# Antibody Fv against the alphaproteobacterial HPt domain-containing protein

The target is an HPt domain-containing protein from Alphaproteobacteria; the sequence may be one domain of it.

Target sequence: MAFEEYKAEISLLLSQISGDPGNAHEIQMRLHTLFGTMRAEGLPVPEDLKTLEAELEESFGPAAPKT

Starting antibody, heavy and light variable domains, each numbered sequentially from its first residue: VH: EVQLVESGGGLVKPGGSLRLSCAASGFTISDYWMSWVRQTPEKRLEWVATISDGGGETYFPDSVQGRFTISRDNAKNSLYLQMNSLRAEDTAVYYCARHYLLVPPLGFGSWGQGTTVTVSS VL: DIVMTQTPLSLSVTPGQPASISCKSSQSLVNSYGGAYLNWYLQKPGQSPQLLIYLLRIRKSGVPDRFSGSGSGTDFTLKISRVEAEDVGVYYCLQNTFYPWTFGGGTKVEIK

A structure prediction model generates every structure and every binding outcome described on this page; none of them is a laboratory measurement.

## Heavy Tyr32→Arg

The first substitution is in CDR-H1 of the heavy chain. In the starting design, which serves as the first reference, heavy Tyr32 hydrogen-bonds to target Asp48, a helix residue, and rests against it.

The mutant ranks level with the reference, which stays in place. Heavy Arg32 forms a salt bridge with Asp48, and the backbone of heavy Leu102 gains a hydrogen bond to the same residue. A positive charge suits an aspartate, but it replaces a tyrosine that already serves Asp48 well, which may be why the predicted gain is nil.

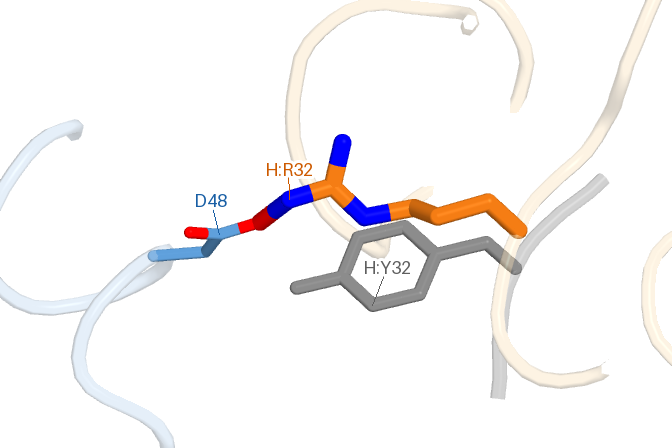
Close-up of heavy Tyr32→Arg, with the old side chain in gray, the new one in orange and target Asp48 in blue. Each close-up shows one of several predicted models, with close polar atoms joined by dashes; the text counts only contacts that most of the models share.

## Light Arg57→Ala

Light Arg57 belongs to CDR-L2. Its side chain hydrogen-bonds to the backbone of target Ser18, in a loop, and lies against Phe60 on a helix.

This substitution is predicted to improve binding, and the mutant becomes the new reference. Light Ala57 gives up the bond to Ser18 but still touches Phe60. Elsewhere, the backbone bonds from light Gly34 and Ala36 to the Ser18–Gly19 loop disappear, while light Tyr33 reaches Ser15 and heavy Val103 reaches Leu14. A small nonpolar side chain probably suits the aromatic Phe60 better than a charged one with no acidic partner.

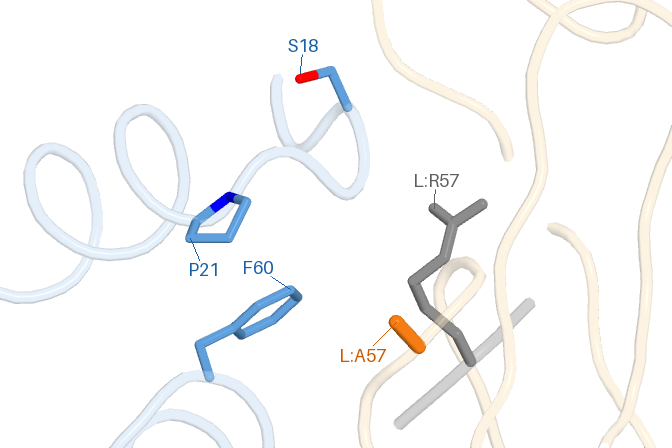
Close-up of light Arg57→Ala, with target Ser18, Pro21 and Phe60.

## Light Leu56→Val

Next to Ala57 in CDR-L2, light Leu56 makes a single contact in the reference, against target Ser18.

Exchanging it for valine leaves the predicted ranking essentially unchanged, and the reference is kept. Light Val56 has no lasting contact with the target. The shorter side chain plausibly falls short of Ser18, and one nonpolar contact with a small polar residue seems to be worth little here.

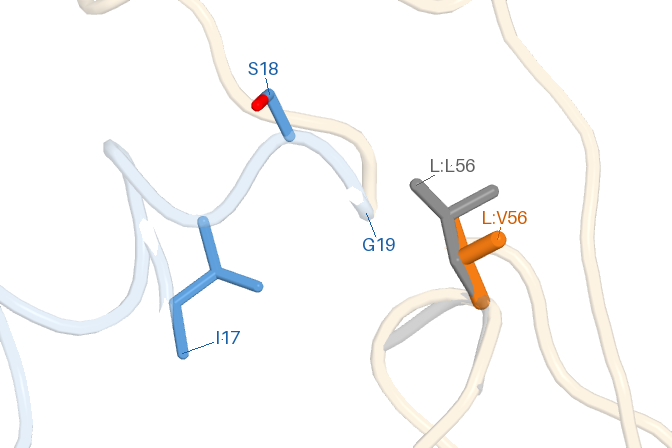
Close-up of light Leu56→Val, with target Ile17, Ser18 and Gly19.

## Light Tyr33→Asp

Light Tyr33 sits in CDR-L1, where its ring lies against target Leu12 and Ser15 on a helix.

The aspartate mutant is neither better nor worse than the reference by prediction, so it is not carried forward. Light Asp33 loses Leu12 but stays against Ser15 and adds a hydrogen bond to it. The polar bond fits serine, yet the negative charge has no positive partner among these contacts, which may cancel the benefit.

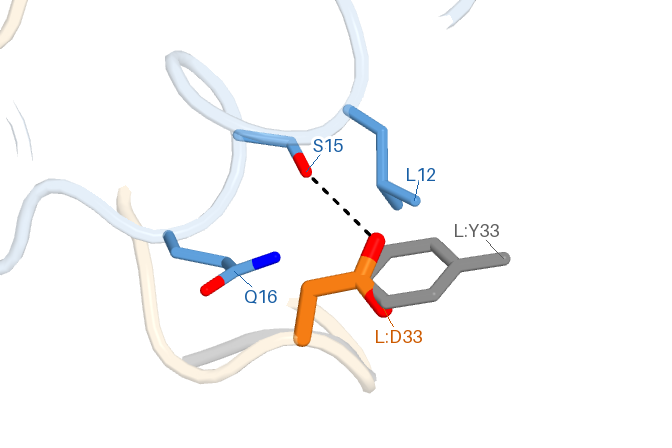
Close-up of light Tyr33→Asp, with target Leu12, Ser15 and Gln16.

## Light Tyr54→Ile

Light Tyr54 is a framework residue close to CDR-L2. In the reference it rests against target Leu52 and hydrogen-bonds to Glu55, both on one helix.

With isoleucine here, the design ranks lower than the reference and is set aside. Light Ile54 keeps no lasting contact with the target. The heavy chain also shifts: Tyr32 loses its bond to Asp48 and Leu101 its contact there, while Val103 gains Lys7 and Pro104 gains Ser11 and Leu14. Isoleucine cannot hydrogen-bond to Glu55 through its side chain, but with so many contacts moving, the cause of the predicted loss stays uncertain.

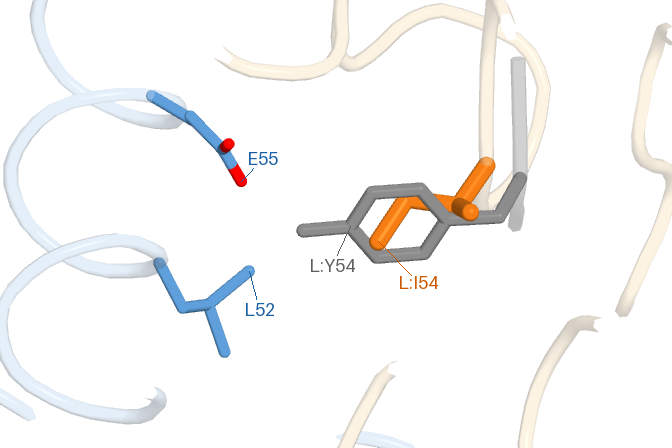
Close-up of light Tyr54→Ile, with target Leu52 and Glu55.

## Heavy Asp31→Glu

Heavy Asp31, in CDR-H1, has only a marginal contact with target Lys7.

No change in affinity is expected from this substitution, and the reference remains. Heavy Glu31 is just as marginal beside Lys7, and the only other difference is that light Tyr33 now touches Gln16. Both side chains carry the same negative charge, so a neutral result at the rim of the interface is unsurprising.

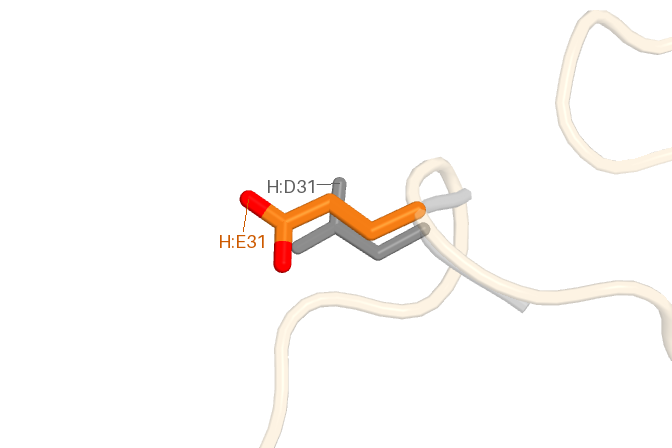
Close-up of heavy Asp31→Glu, where no target residue is close enough to be drawn.

## Light Tyr33→Asn

This mutant returns to CDR-L1 position 33, where the reference still has tyrosine against target Leu12 and Ser15.

Asparagine is expected to enhance affinity, and the mutant replaces the reference. Light Asn33 hydrogen-bonds to Ser15 and lies against it, without touching Leu12. Aspartate shows the same contacts with Ser15 but only matches tyrosine. The likely difference is charge: asparagine offers a polar group to serine without bringing in an unpaired negative charge.

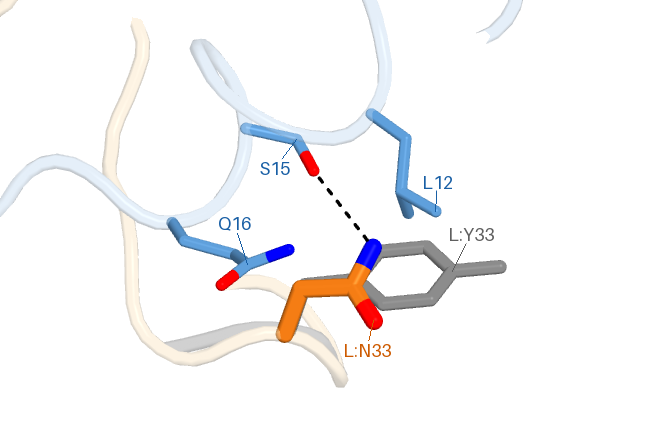
Close-up of light Tyr33→Asn, with target Leu12, Ser15 and Gln16.

## Heavy Leu102→Gln

Heavy Leu102 is in CDR-H3. Its side chain lies against target Pro46 and Asp48, and its backbone hydrogen-bonds to Asp48.

The glutamine mutant is predicted to impair binding, and the reference stands. The backbone bond to Asp48 survives, but the side-chain contacts with Pro46 and Asp48 are gone; light Tyr54 gains a contact with Glu55. The probable cost is the nonpolar contact with Pro46, which a polar glutamine replaces poorly.

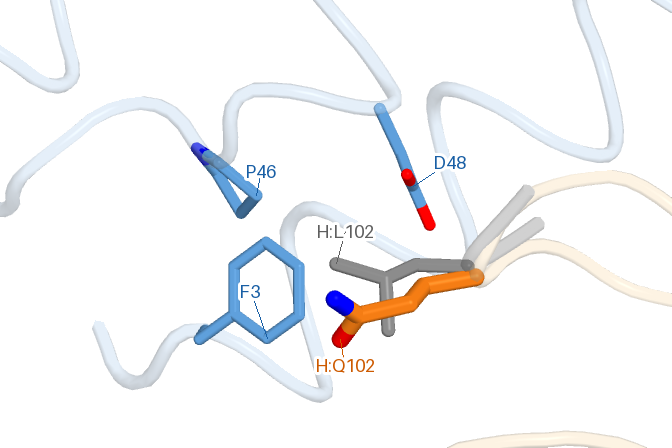
Close-up of heavy Leu102→Gln, with target Phe3, Pro46 and Asp48.

## Light Gly35→Tyr

Light Gly35, in CDR-L1, has no side chain. It meets the target through a backbone-to-backbone hydrogen bond with Ser15.

Tyrosine at this position ranks far lower than glycine, and the substitution is dropped. Light Tyr35 spreads over Ser15, Gln16 and Ile17, but the backbone bond is lost. So are the bond from light Asn31 to the Ser15 backbone and all contact between light Asn33 and Ser15. A large ring where there was only a hydrogen probably displaces the loop, and the new contacts do not make up for it.

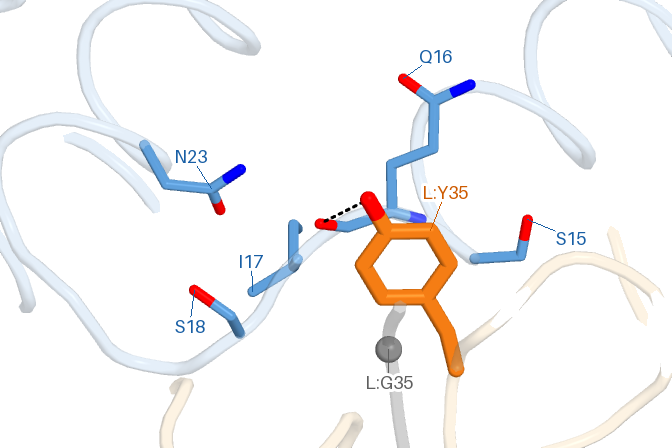
Close-up of light Gly35→Tyr, with target Ser15, Gln16, Ile17, Ser18 and Asn23.

## Light Gly34→Ile

One residue earlier in CDR-L1, light Gly34 comes near target Ser15, Gln16 and Ser18 but makes only slight contact with them.

Isoleucine is predicted to impair binding severely, and the reference does not change. Light Ile34 has just a slight contact with Ser15, while light Asn31 and Asn33 lose their bonds to that residue. The bulk of a branched side chain likely disturbs the loop that holds the two asparagines in place.

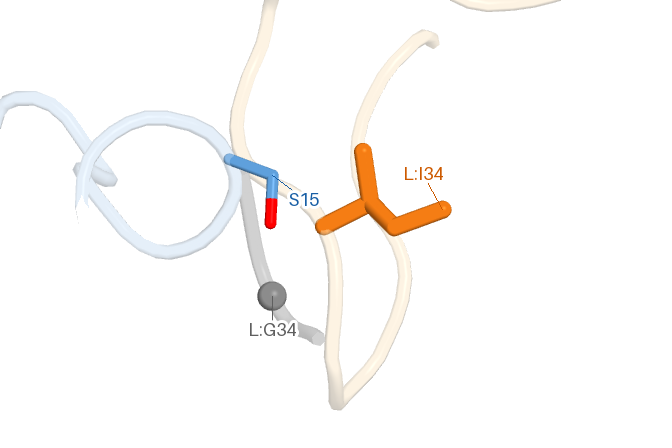
Close-up of light Gly34→Ile, with target Ser15.

## Heavy Leu106→Pro

Heavy Leu106 lies late in CDR-H3, against target Leu14 on a helix.

The proline mutant ranks higher than the reference and takes its place. Heavy Pro106 still touches Leu14. Around it, Leu102 and Val103 of the heavy chain now touch Lys7 and Pro104 touches Ser11, while Tyr32 no longer rests against Asp48, Leu101 leaves Thr51 and Val103 leaves Ile10. Proline is nonpolar like leucine but more rigid, which may favor this arrangement of the loop; the contacts alone do not prove it.

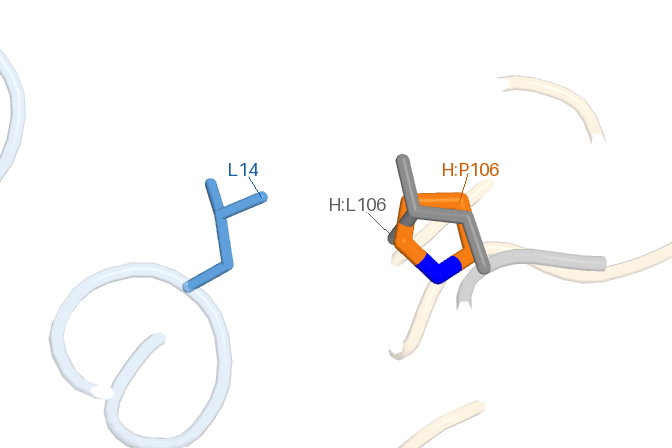
Close-up of heavy Leu106→Pro, with target Leu14.

## Light Tyr54→Ala

Framework position 54 of the light chain comes up again. Its tyrosine now rests against target Leu52 and Glu55 and hydrogen-bonds to Glu55.

Alanine here gives a predicted ranking on a par with the reference, which is retained. Light Ala54 has no lasting contact with the target, and light Ser61 loses its side-chain bond to Glu55. In return, heavy Tyr32 rests against Asp48, heavy Tyr100 against Leu52 and heavy Val103 against Ile10, though heavy Pro106 leaves Leu14. These heavy-chain contacts may compensate. Isoleucine also empties this site, yet ranks lower in an earlier reference, so lost contact alone does not explain both results.

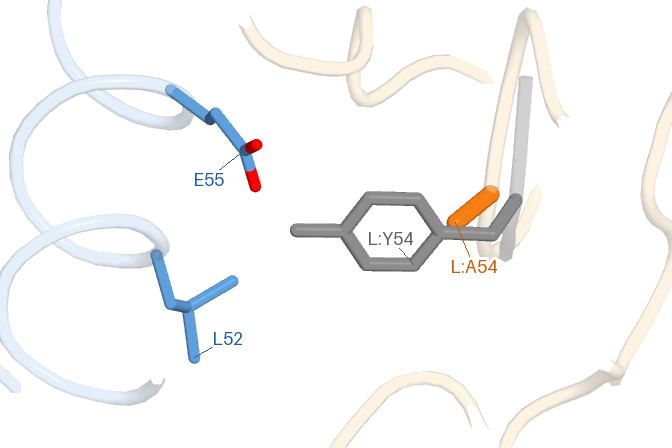
Close-up of light Tyr54→Ala, with target Leu52 and Glu55.

## Heavy Val103→Glu

In the reference, heavy Val103 of CDR-H3 lies against target Lys7.

Glutamate is expected to reduce affinity by a wide margin, and the mutant is not kept. Heavy Glu103 ends up near target Glu4, a like charge, and forms no salt bridge with Lys7. Its backbone bonds to Ser11, but heavy Pro104 loses its own contacts with Ser11 and heavy Tyr32 loses its bond to Asp48. Repulsion between the two acids is a likely part of the cost.

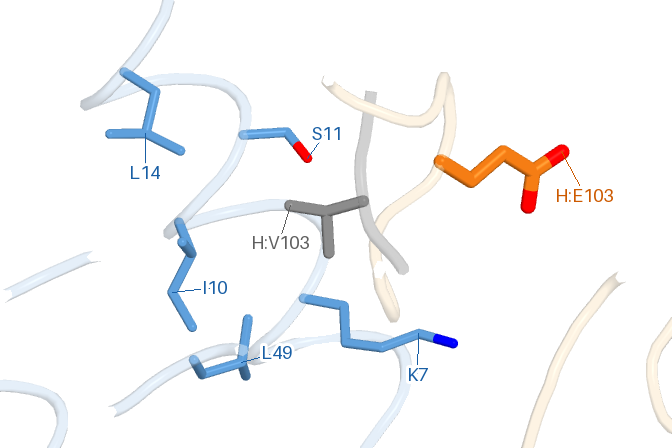
Close-up of heavy Val103→Glu, with target Lys7, Ile10, Ser11, Leu14 and Leu49.

## Heavy Tyr32→Lys

Heavy Tyr32 in CDR-H1 still hydrogen-bonds to target Asp48 in the reference.

The lysine mutant falls far below the reference in predicted ranking, so tyrosine stays. Heavy Lys32 does form a salt bridge with Asp48, but heavy Leu102 loses Lys7 and heavy Pro104 loses its side-chain contact with Ser11. Arginine forms the same kind of ion pair in the starting design and costs nothing there. The salt bridge is evidently not enough in this background, and the contacts do not fully explain so large a drop.

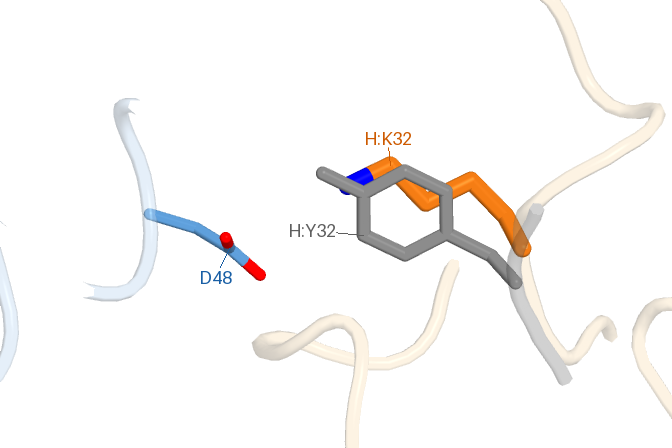
Close-up of heavy Tyr32→Lys, with target Asp48.

## Heavy Tyr32→Asn

The same tyrosine, with the same bond to target Asp48, is exchanged for asparagine.

Binding is again predicted to be much weaker, and the reference holds. Heavy Asn32 makes no lasting contact with the target. Heavy Leu102 loses Lys7, and both Pro105 and Pro106 lose Leu14, while Val103 gains Ile10. Asparagine is polar but much smaller than tyrosine, so it probably cannot reach Asp48.

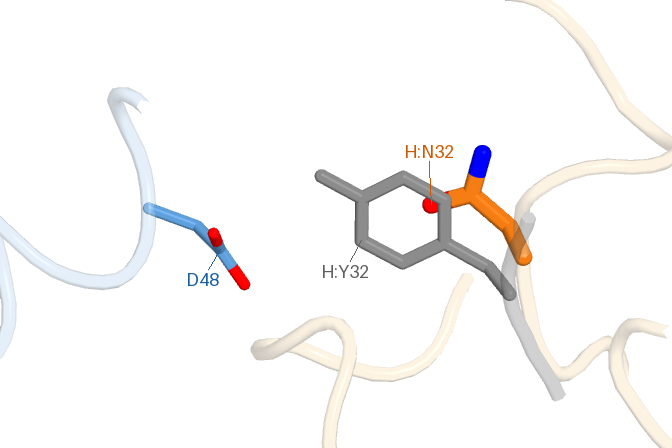
Close-up of heavy Tyr32→Asn, with target Asp48.

## Heavy Leu101→Ile

Heavy Leu101, in CDR-H3, lies against target Asp48 and Leu52.

The isoleucine mutant is predicted to bind about as well as the reference, which is left unchanged. Heavy Ile101 keeps Asp48 but not Leu52, and light Arg59 trades a bond to the backbone of Glu58 for a salt bridge with that residue. The two side chains are equally nonpolar and similar in size, which fits a neutral outcome.

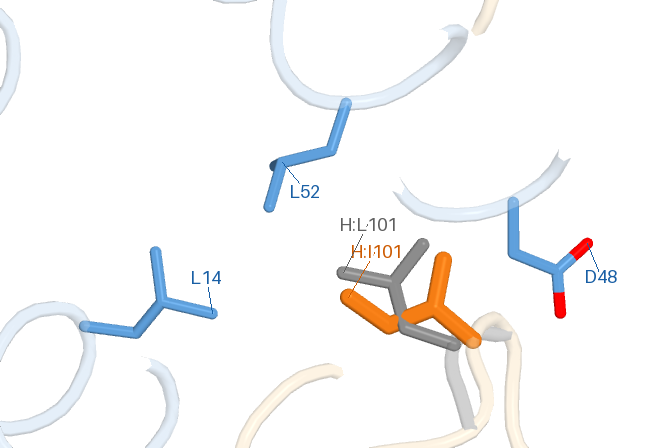
Close-up of heavy Leu101→Ile, with target Leu14, Asp48 and Leu52.

## Final design

The best design combines light Arg57→Ala, light Tyr33→Asn and heavy Leu106→Pro. It ranks far higher than the starting antibody, and the model is confident in its predicted interface. Whether it binds in reality is unknown.

Final antibody, heavy and light variable domains: VH: EVQLVESGGGLVKPGGSLRLSCAASGFTISDYWMSWVRQTPEKRLEWVATISDGGGETYFPDSVQGRFTISRDNAKNSLYLQMNSLRAEDTAVYYCARHYLLVPPPGFGSWGQGTTVTVSS VL: DIVMTQTPLSLSVTPGQPASISCKSSQSLVNSNGGAYLNWYLQKPGQSPQLLIYLLAIRKSGVPDRFSGSGSGTDFTLKISRVEAEDVGVYYCLQNTFYPWTFGGGTKVEIK

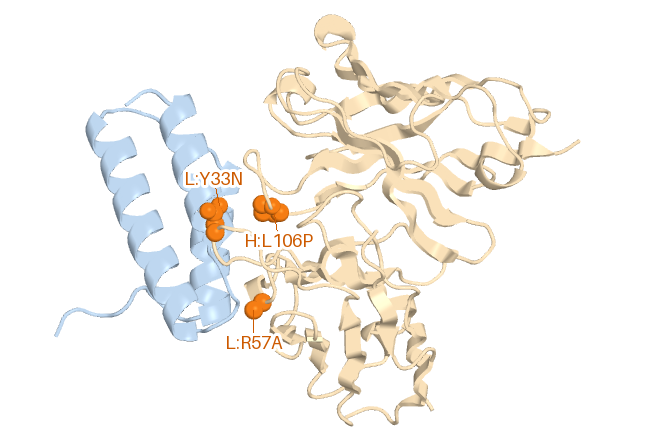
The whole final complex, with the target in pale blue, the antibody in pale orange and the side chains that differ from the start as orange spheres.

## What this target wants from a binder

The predictions favor a heavy chain that sets a mostly nonpolar CDR-H3 against Lys7, Ser11, Leu14, Pro46, Asp48 and Leu52 of the target. Heavy positions 102 and 103 do best with leucine and valine; glutamine at 102 is predicted to cost binding, and glutamate at 103 far more, probably in part because Glu4 is near. Position 101 accepts leucine or isoleucine, and proline is favored over leucine at 106.

At heavy position 32, tyrosine is the safest choice for Asp48. Arginine matches it in the starting design, but lysine and asparagine rank far lower in the later one, so a positive charge is no reliable substitute.

In the light chain, Ser15 favors a small, polar, uncharged partner: asparagine at position 33 ranks above both tyrosine and aspartate. Glycines 34 and 35 are best left alone, since the bulky side chains tried there go with lost contacts to Ser15 and large predicted losses. Beside Phe60, alanine at position 57 is favored over arginine.

Some positions look tolerant: light 56 takes leucine or valine, and heavy 31 takes aspartate or glutamate. Light position 54 is less clear, as isoleucine ranks lower but alanine ranks level in a later background. Heavy Tyr100 and light Ser61 both hydrogen-bond to Glu55 in the final model, and heavy Asp53 pairs with Lys7. None of these three is varied here, so keeping them is a cautious choice rather than a tested lesson.